Designing a nanobody against an archaeal DUF2283 domain-containing protein

The surface that the nanobody covers on this archaeal DUF2283 domain-containing protein is a group of strands and their neighbouring loops, with hydrophobic and charged side chains close together. All structures and outcomes here are computed predictions, untested by experiment.

Target sequence: MEATVENVDKLDVAYDKQRDVLYISFGEPREADESKLTENDIVVRYRHGKVVGLTIISFSKRLPPEH

Starting nanobody: QVKLEESGGGLVQAGGSLRLSCAASGSLSEILLMGWFRQAPGKEREFVADISWLGSSQYYADSVKGRFTIYRDNYKNTVYLQMNSLKPEDTAVYYCNAALTYRANGYWGQGTQVTVSS

The two are predicted to dock like this:
Amino acid sequence: MEATVENVDKLDVAYDKQRDVLYISFGEPREADESKLTENDIVVRYRHGKVVGLTIISFSKRLPPEH
Amino acid sequence: QVKLEESGGGLVQAGGSLRLSCAASGSLSEILLMGWFRQAPGKEREFVADISWLGSSQYYADSVKGRFTIYRDNYKNTVYLQMNSLKPEDTAVYYCNAALTYRANGYWGQGTQVTVSS
């Protein structure tokens, strides 16, 4: 699936440490009109056919292990 | 515009079981996760368990793994927390919380007291 992204210069990032969820928004965090869960447990959020954010479940488990 | 109502708390002896319920109503389309936090007197609120609203995954704090089970009933928009092998350390106010797809700290219930006596 192809998508366009708006507001790339207004990145908003928030990490919920207790739930291990990373919220990435292009612009203000806001409701989406469509959300799709990928097979990798990433929610892609859309408004009017454009990507407005990503929500990453189990974020810390995606980081490389310590040396 | 999500309302969460908890029930099922109470007093139980150590080793016993309780089932908490959290019924969700309102605009449910933006819920990412539903789950439970708890807060004992004088301690910070801590995560207990989550269940995915868009998928079928469950997540547990290490302190409750193997003893607690979270599940949902989509027909009733209700999430349940089955708590088995309860310990006095599980005594707390248990809060239902709905995290949204676009932000943390979505909606909280009012809490239900769970007291486990020795």

Numbering runs sequentially along each chain and follows no antibody scheme. At the start, the binder's CDR loops meet target strand residues such as V21, Y23, V43, T55 and I57, while its framework helps enclose target loop residues Q18 and R19. Each round substitutes binder residues and is compared with the parent sequence, the best design so far.

1. What does G to T at position 35 do? This CDR1 glycine only grazes target R19. The modelled interaction gets weaker, and the parent sequence stays. The binder has no reliable placement, perhaps because a branched side chain crowds the space around R19.

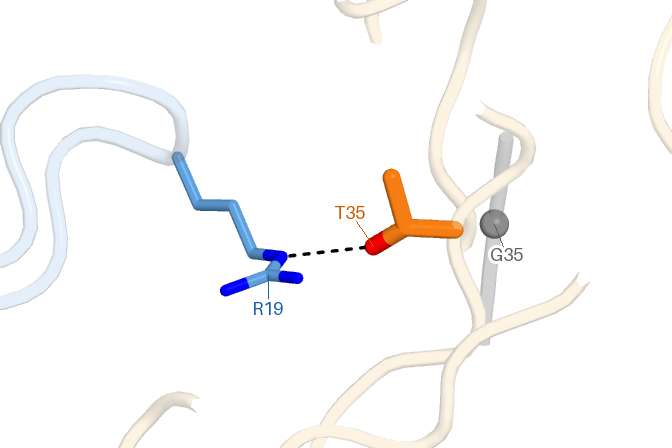
G to T at position 35 near target R19, with the old side chain in gray, the new one in orange and target residues in blue. These views use one predicted model apiece and draw its polar contacts as dashes; the text follows the consensus of the predictions, so the two can differ.

2. How does R to G at position 103 fare? The CDR3 arginine lightly brushes target Y23. The predicted effect is negative, so the substitution is dropped. No dependable binding geometry emerges; glycine may loosen a loop that carries many of the contacts.

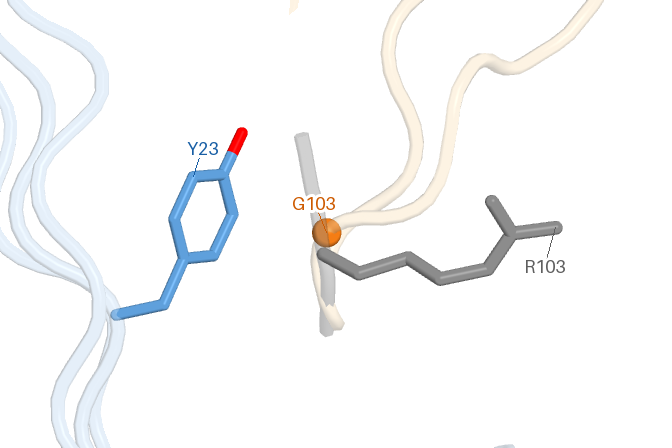
R to G at position 103, beside target Y23.

3. What follows from L to I at position 33, Y to F at position 59 and Y to L at position 102? Binder L33 skims target R19 and V21, Y59 rests on target I57, and Y102 lies against target P29, R30, E31 and R45. The modelled interaction gets much weaker, and all three are discarded. The complex is uncertain. Losing the broad ring at 102 could matter, but no substitution is isolated.

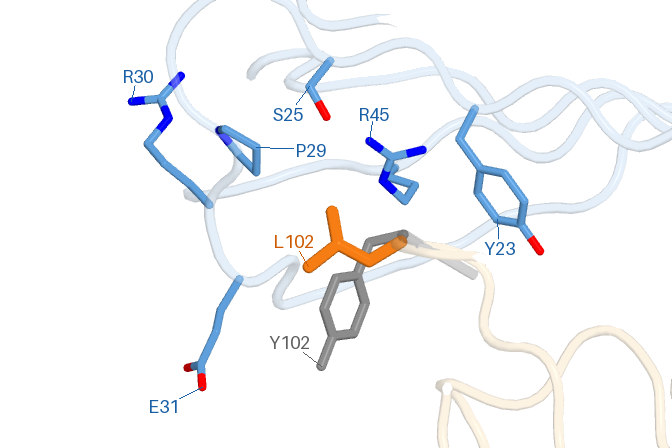
Y to L at position 102, with target Y23, S25, P29, R30, E31 and R45.

4. What about E to M at position 30, G to V at position 55 and L to Y at position 100? Binder E30 is marginally in touch with target E31 and A32, as G55 is with target L37, and L100's backbone hydrogen-bonds to target Y23. Together they have a negative predicted effect and are rejected. M30 reaches target A32, D33 and E34, but V55 and Y100 hold no lasting contact. Binder L32 also leaves target V21 and T55, suggesting a shifted fit.

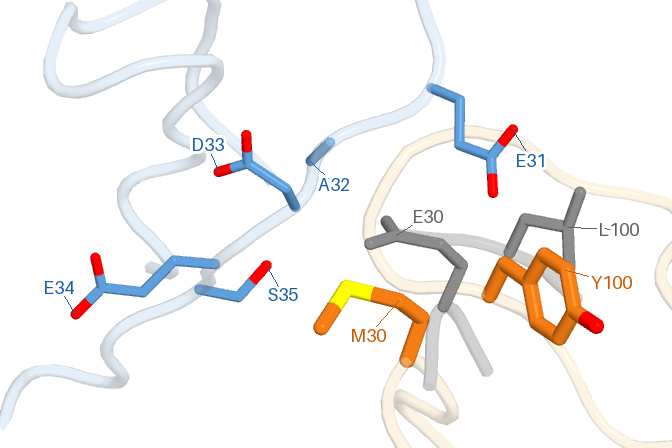
E to M at position 30 and L to Y at position 100, with target E31 through S35.

5. What happens with Y to S at position 102? The CDR3 tyrosine spans target P29, R30, E31 and R45. A weaker modelled interaction results, leaving the parent sequence in place. Serine just brushes target Y23 and R45, and is probably too small to replace a flat ring lying against proline and long charged side chains.

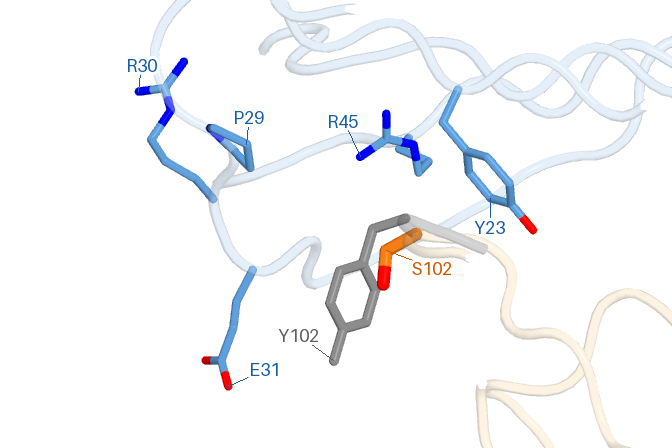
Y to S at position 102, with target Y23, P29, R30, E31 and R45.

6. How do L to I at position 33 and Y to D at position 59 combine? The leucine skims target R19 and V21, and the CDR2 tyrosine covers target I57. The predicted effect is negative, and neither is kept. The binder's position becomes uncertain. Aspartate is a poor chemical match for I57, though the isoleucine substitution, shared with round 3, could also be responsible.

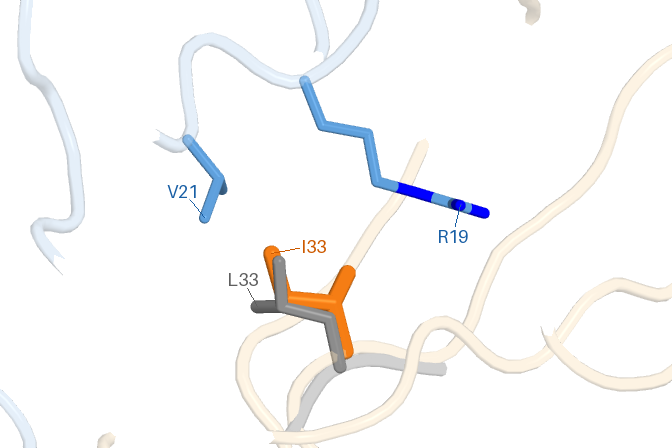
L to I at position 33, near target R19 and V21.

7. What comes of E to Q at position 30? This CDR1 glutamate makes faint contact with target E31 and A32. The modelled interaction gets stronger, and Q30 enters the parent sequence. Glutamine settles against E31 and hydrogen-bonds to the backbone of A32. The neutral amide likely removes repulsion between two glutamates while supplying a hydrogen-bond donor.

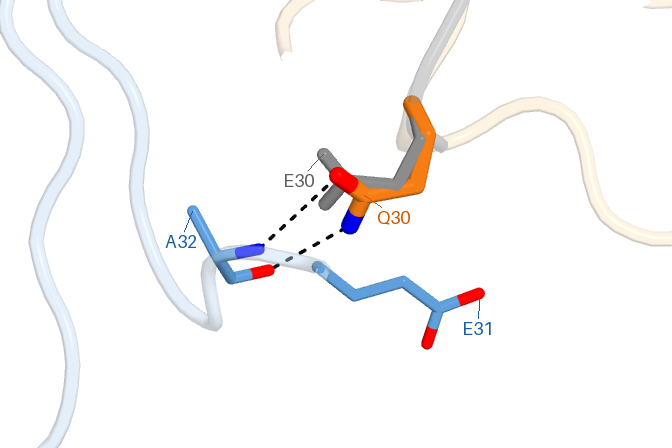
E to Q at position 30, with target E31 and A32.

8. Where do S to K at position 57, T to L at position 101 and A to I at position 104 lead? Binder S57 grazes target D41, T101 makes backbone hydrogen bonds with target R45 and T55, and A104 sits against target D16 and Y23. The predicted effect is positive, and all three carry forward. K57 forms a salt bridge with D41, to which binder Y59 now hydrogen-bonds. L101 meets target V43 and keeps the T55 bond, while I104 retains alanine's partners. Charge pairing and hydrophobic burial may both help, but their shares are unknown.

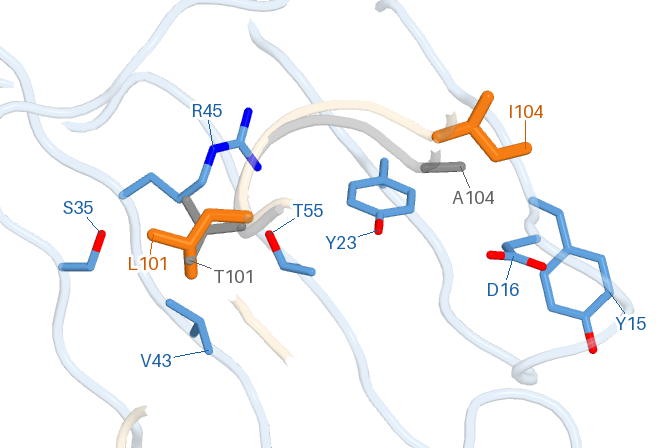
T to L at position 101 and A to I at position 104, with target residues including D16, Y23, V43, R45 and T55.

9. What does L to F at position 101 change? The leucine contacts target V43, and its backbone bonds to target T55. The modelled interaction gets far weaker, so leucine stays. Phenylalanine preserves both contacts, but binder L54 loses V43. The ring may crowd its neighbours, although the contacts hardly explain so large a drop.

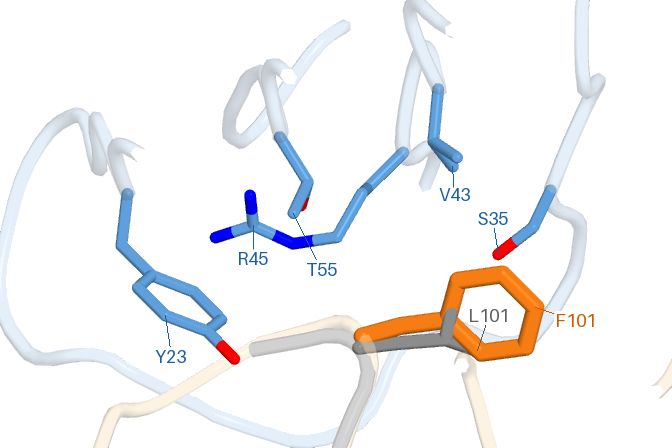
L to F at position 101, with target Y23, S35, V43, R45 and T55.

10. What is the effect of N to G at position 105? This CDR3 asparagine has no persistent contact with the target. The predicted effect is positive, and the parent sequence takes G105. Glycine also makes no lasting contact, but binder L101 gains target R45 and binder I104 gains target A14. A more flexible backbone here may let the loop settle closer.

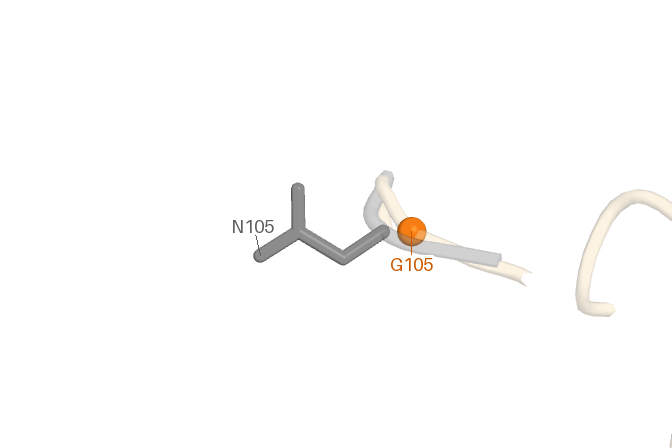
N to G at position 105, with no target residue near enough to draw.

11. How does G to Q at position 35 turn out? The glycine sits at the fringe of target R19. The modelled interaction weakens, and glycine remains. Glutamine presses against R19, and some contacts appear elsewhere, but binder F37 loses its contact with that arginine and binder D50 its salt bridge. As with threonine, added bulk seems to disturb this space.

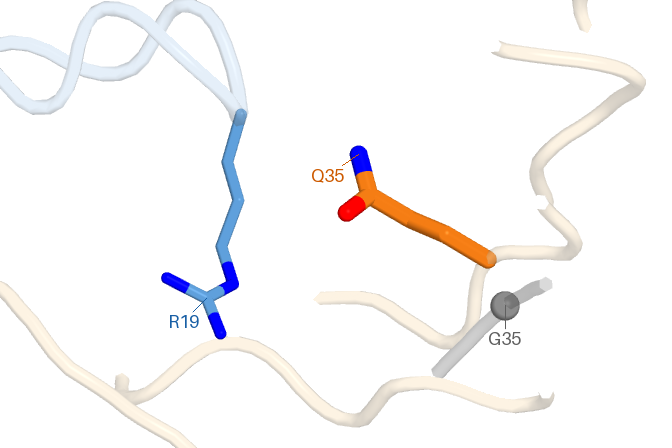
Target R19 and the G to Q substitution at position 35.

12. What results from L to D at position 101? Leucine now lies against target V43 and R45, with its backbone bonded to target T55. The predicted effect is negative, and aspartate is set aside. It makes backbone hydrogen bonds with R45 and T55 but loses the side-chain packing and forms no salt bridge. The site appears to prefer a hydrophobic group of moderate size.

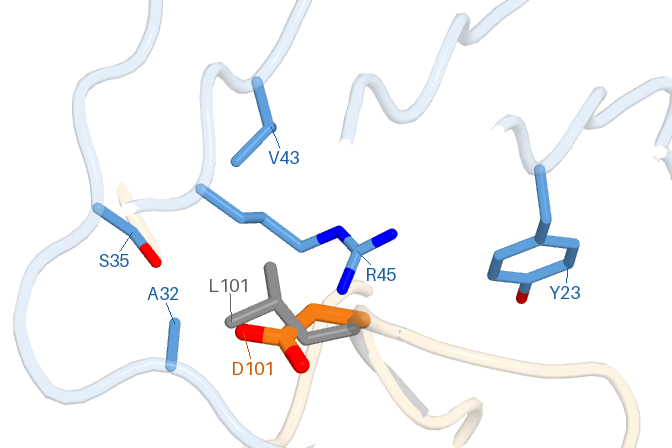
L to D at position 101, with target Y23, A32, S35, V43 and R45.

13. And L to Y at position 32? This CDR1 leucine nestles among target V21, T55 and I57. With the modelled interaction weaker, the parent sequence is unchanged. Tyrosine keeps T55 and I57 and hydrogen-bonds to target Y23, but gives up V21. The new bond apparently cannot make up for leucine's hydrophobic fit.

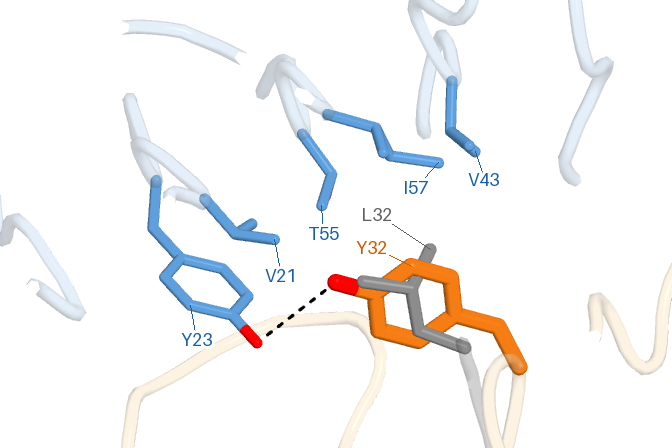
L to Y at position 32, with target V21, Y23, V43, T55 and I57.

14. What do L to F at position 33 and G to S at position 55 bring? The leucine only skirts target R19, V21 and I57, and the glycine grazes target L37. The modelled interaction gets stronger, and both are adopted. F33 rests on V21 and I57, while S55 stays peripheral. Binder R103 gains target P29, though a few other contacts lapse. Fuller coverage of the hydrophobic patch is a plausible reason, but neither substitution is tested alone.

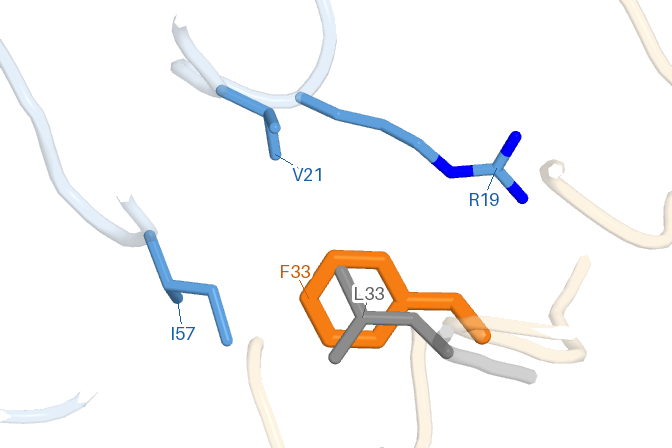
L to F at position 33, with target R19, V21 and I57.

15. How does D to Q at position 50 compare? The CDR2 aspartate lies against target R19 and forms a salt bridge with it. The predicted effect is about neutral, and the parent sequence keeps aspartate. Glutamine maintains contact without the salt bridge, suggesting that the charge is dispensable here.

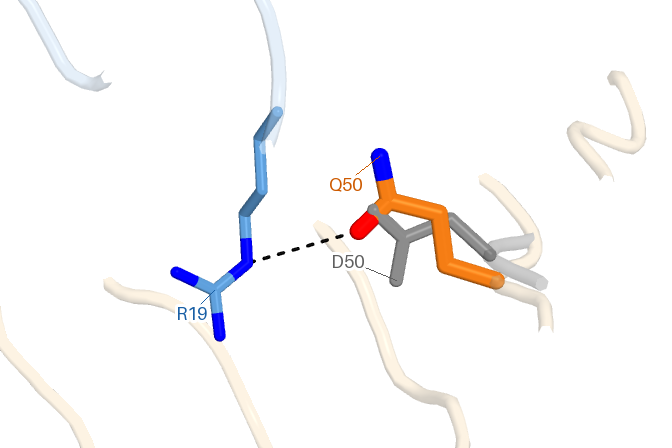
D to Q at position 50, beside target R19.

16. What becomes of G to Y at position 35 with R to W at position 103? The glycine borders target R19, and the arginine leans on target P29. The predicted effect is strongly negative, so neither is retained. No reliable complex is predicted. Crowding at 35 would fit the earlier rounds, but tryptophan may contribute too.

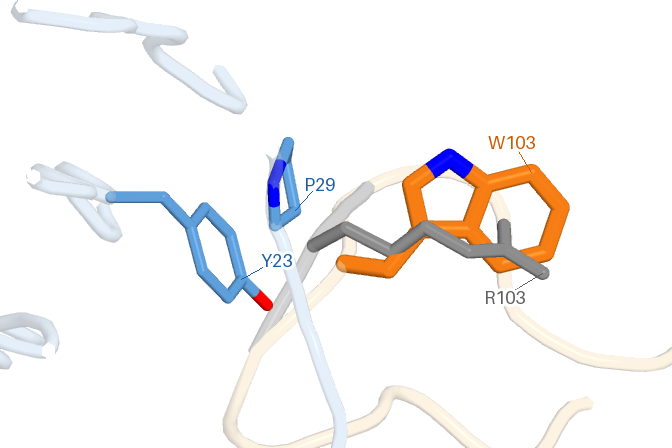
R to W at position 103, with target Y23 and P29.

17. What does F to M at position 33 do? The phenylalanine covers target V21 and I57. The modelled interaction is essentially unchanged, and F33 stays. Methionine holds I57 but not V21; binder L32 regains target T55, while binder L101 loses target V43. Small rearrangements seem to balance out, so an aromatic ring may be unnecessary.

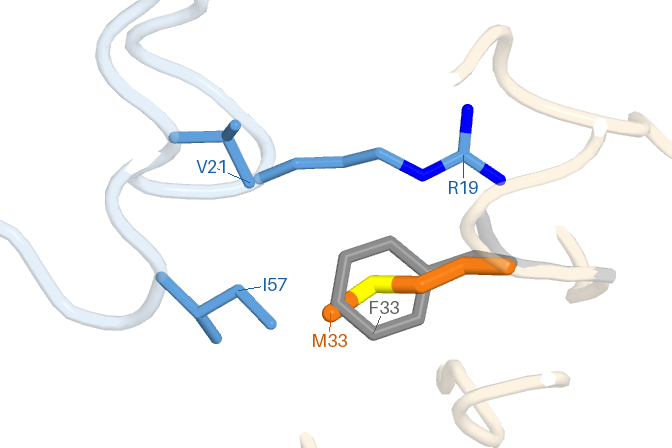
F to M at position 33, with target R19, V21 and I57.

The best design is the one from round 14, carrying Q30, F33, S55, K57, L101, I104 and G105. Its modelled interaction is far stronger than that of the starting nanobody, and its interface is predicted with confidence.

Final nanobody: QVKLEESGGGLVQAGGSLRLSCAASGSLSQILFMGWFRQAPGKEREFVADISWLSSKQYYADSVKGRFTIYRDNYKNTVYLQMNSLKPEDTAVYYCNAALLYRIGGYWGQGTQVTVSS

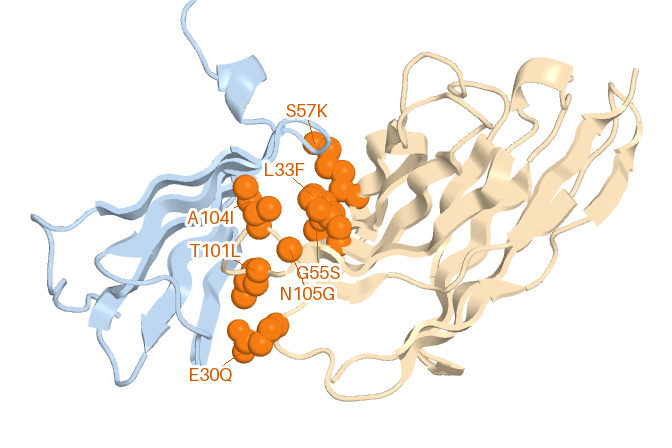
The final complex, with the target in pale blue, the binder in pale orange and side chains that differ from the start as orange spheres.

On the target's strands, the predictions favor hydrophobic side chains of the right size: binder L32 and F or M at 33 by target V21 and I57, and L101 on target V43 and R45. They favor a broad ring at binder 102 over target P29 through E31, a neutral amide at 30 beside target E31, and glycine at 105. Binder K57, paired with target D41, and I104, against target A14 through D16 and Y23, are supported only as part of a group. Backbone hydrogen bonds from binder 100 and 101 to target Y23 and T55 accompany this packing.

Around target R19, which binder F37, D50, N97 and A99 enclose, the predictions favor leaving room with glycine at 35 and accept either D or Q at 50. They argue against tyrosine at 32, phenylalanine or aspartate at 101, serine at 102 and glycine at 103.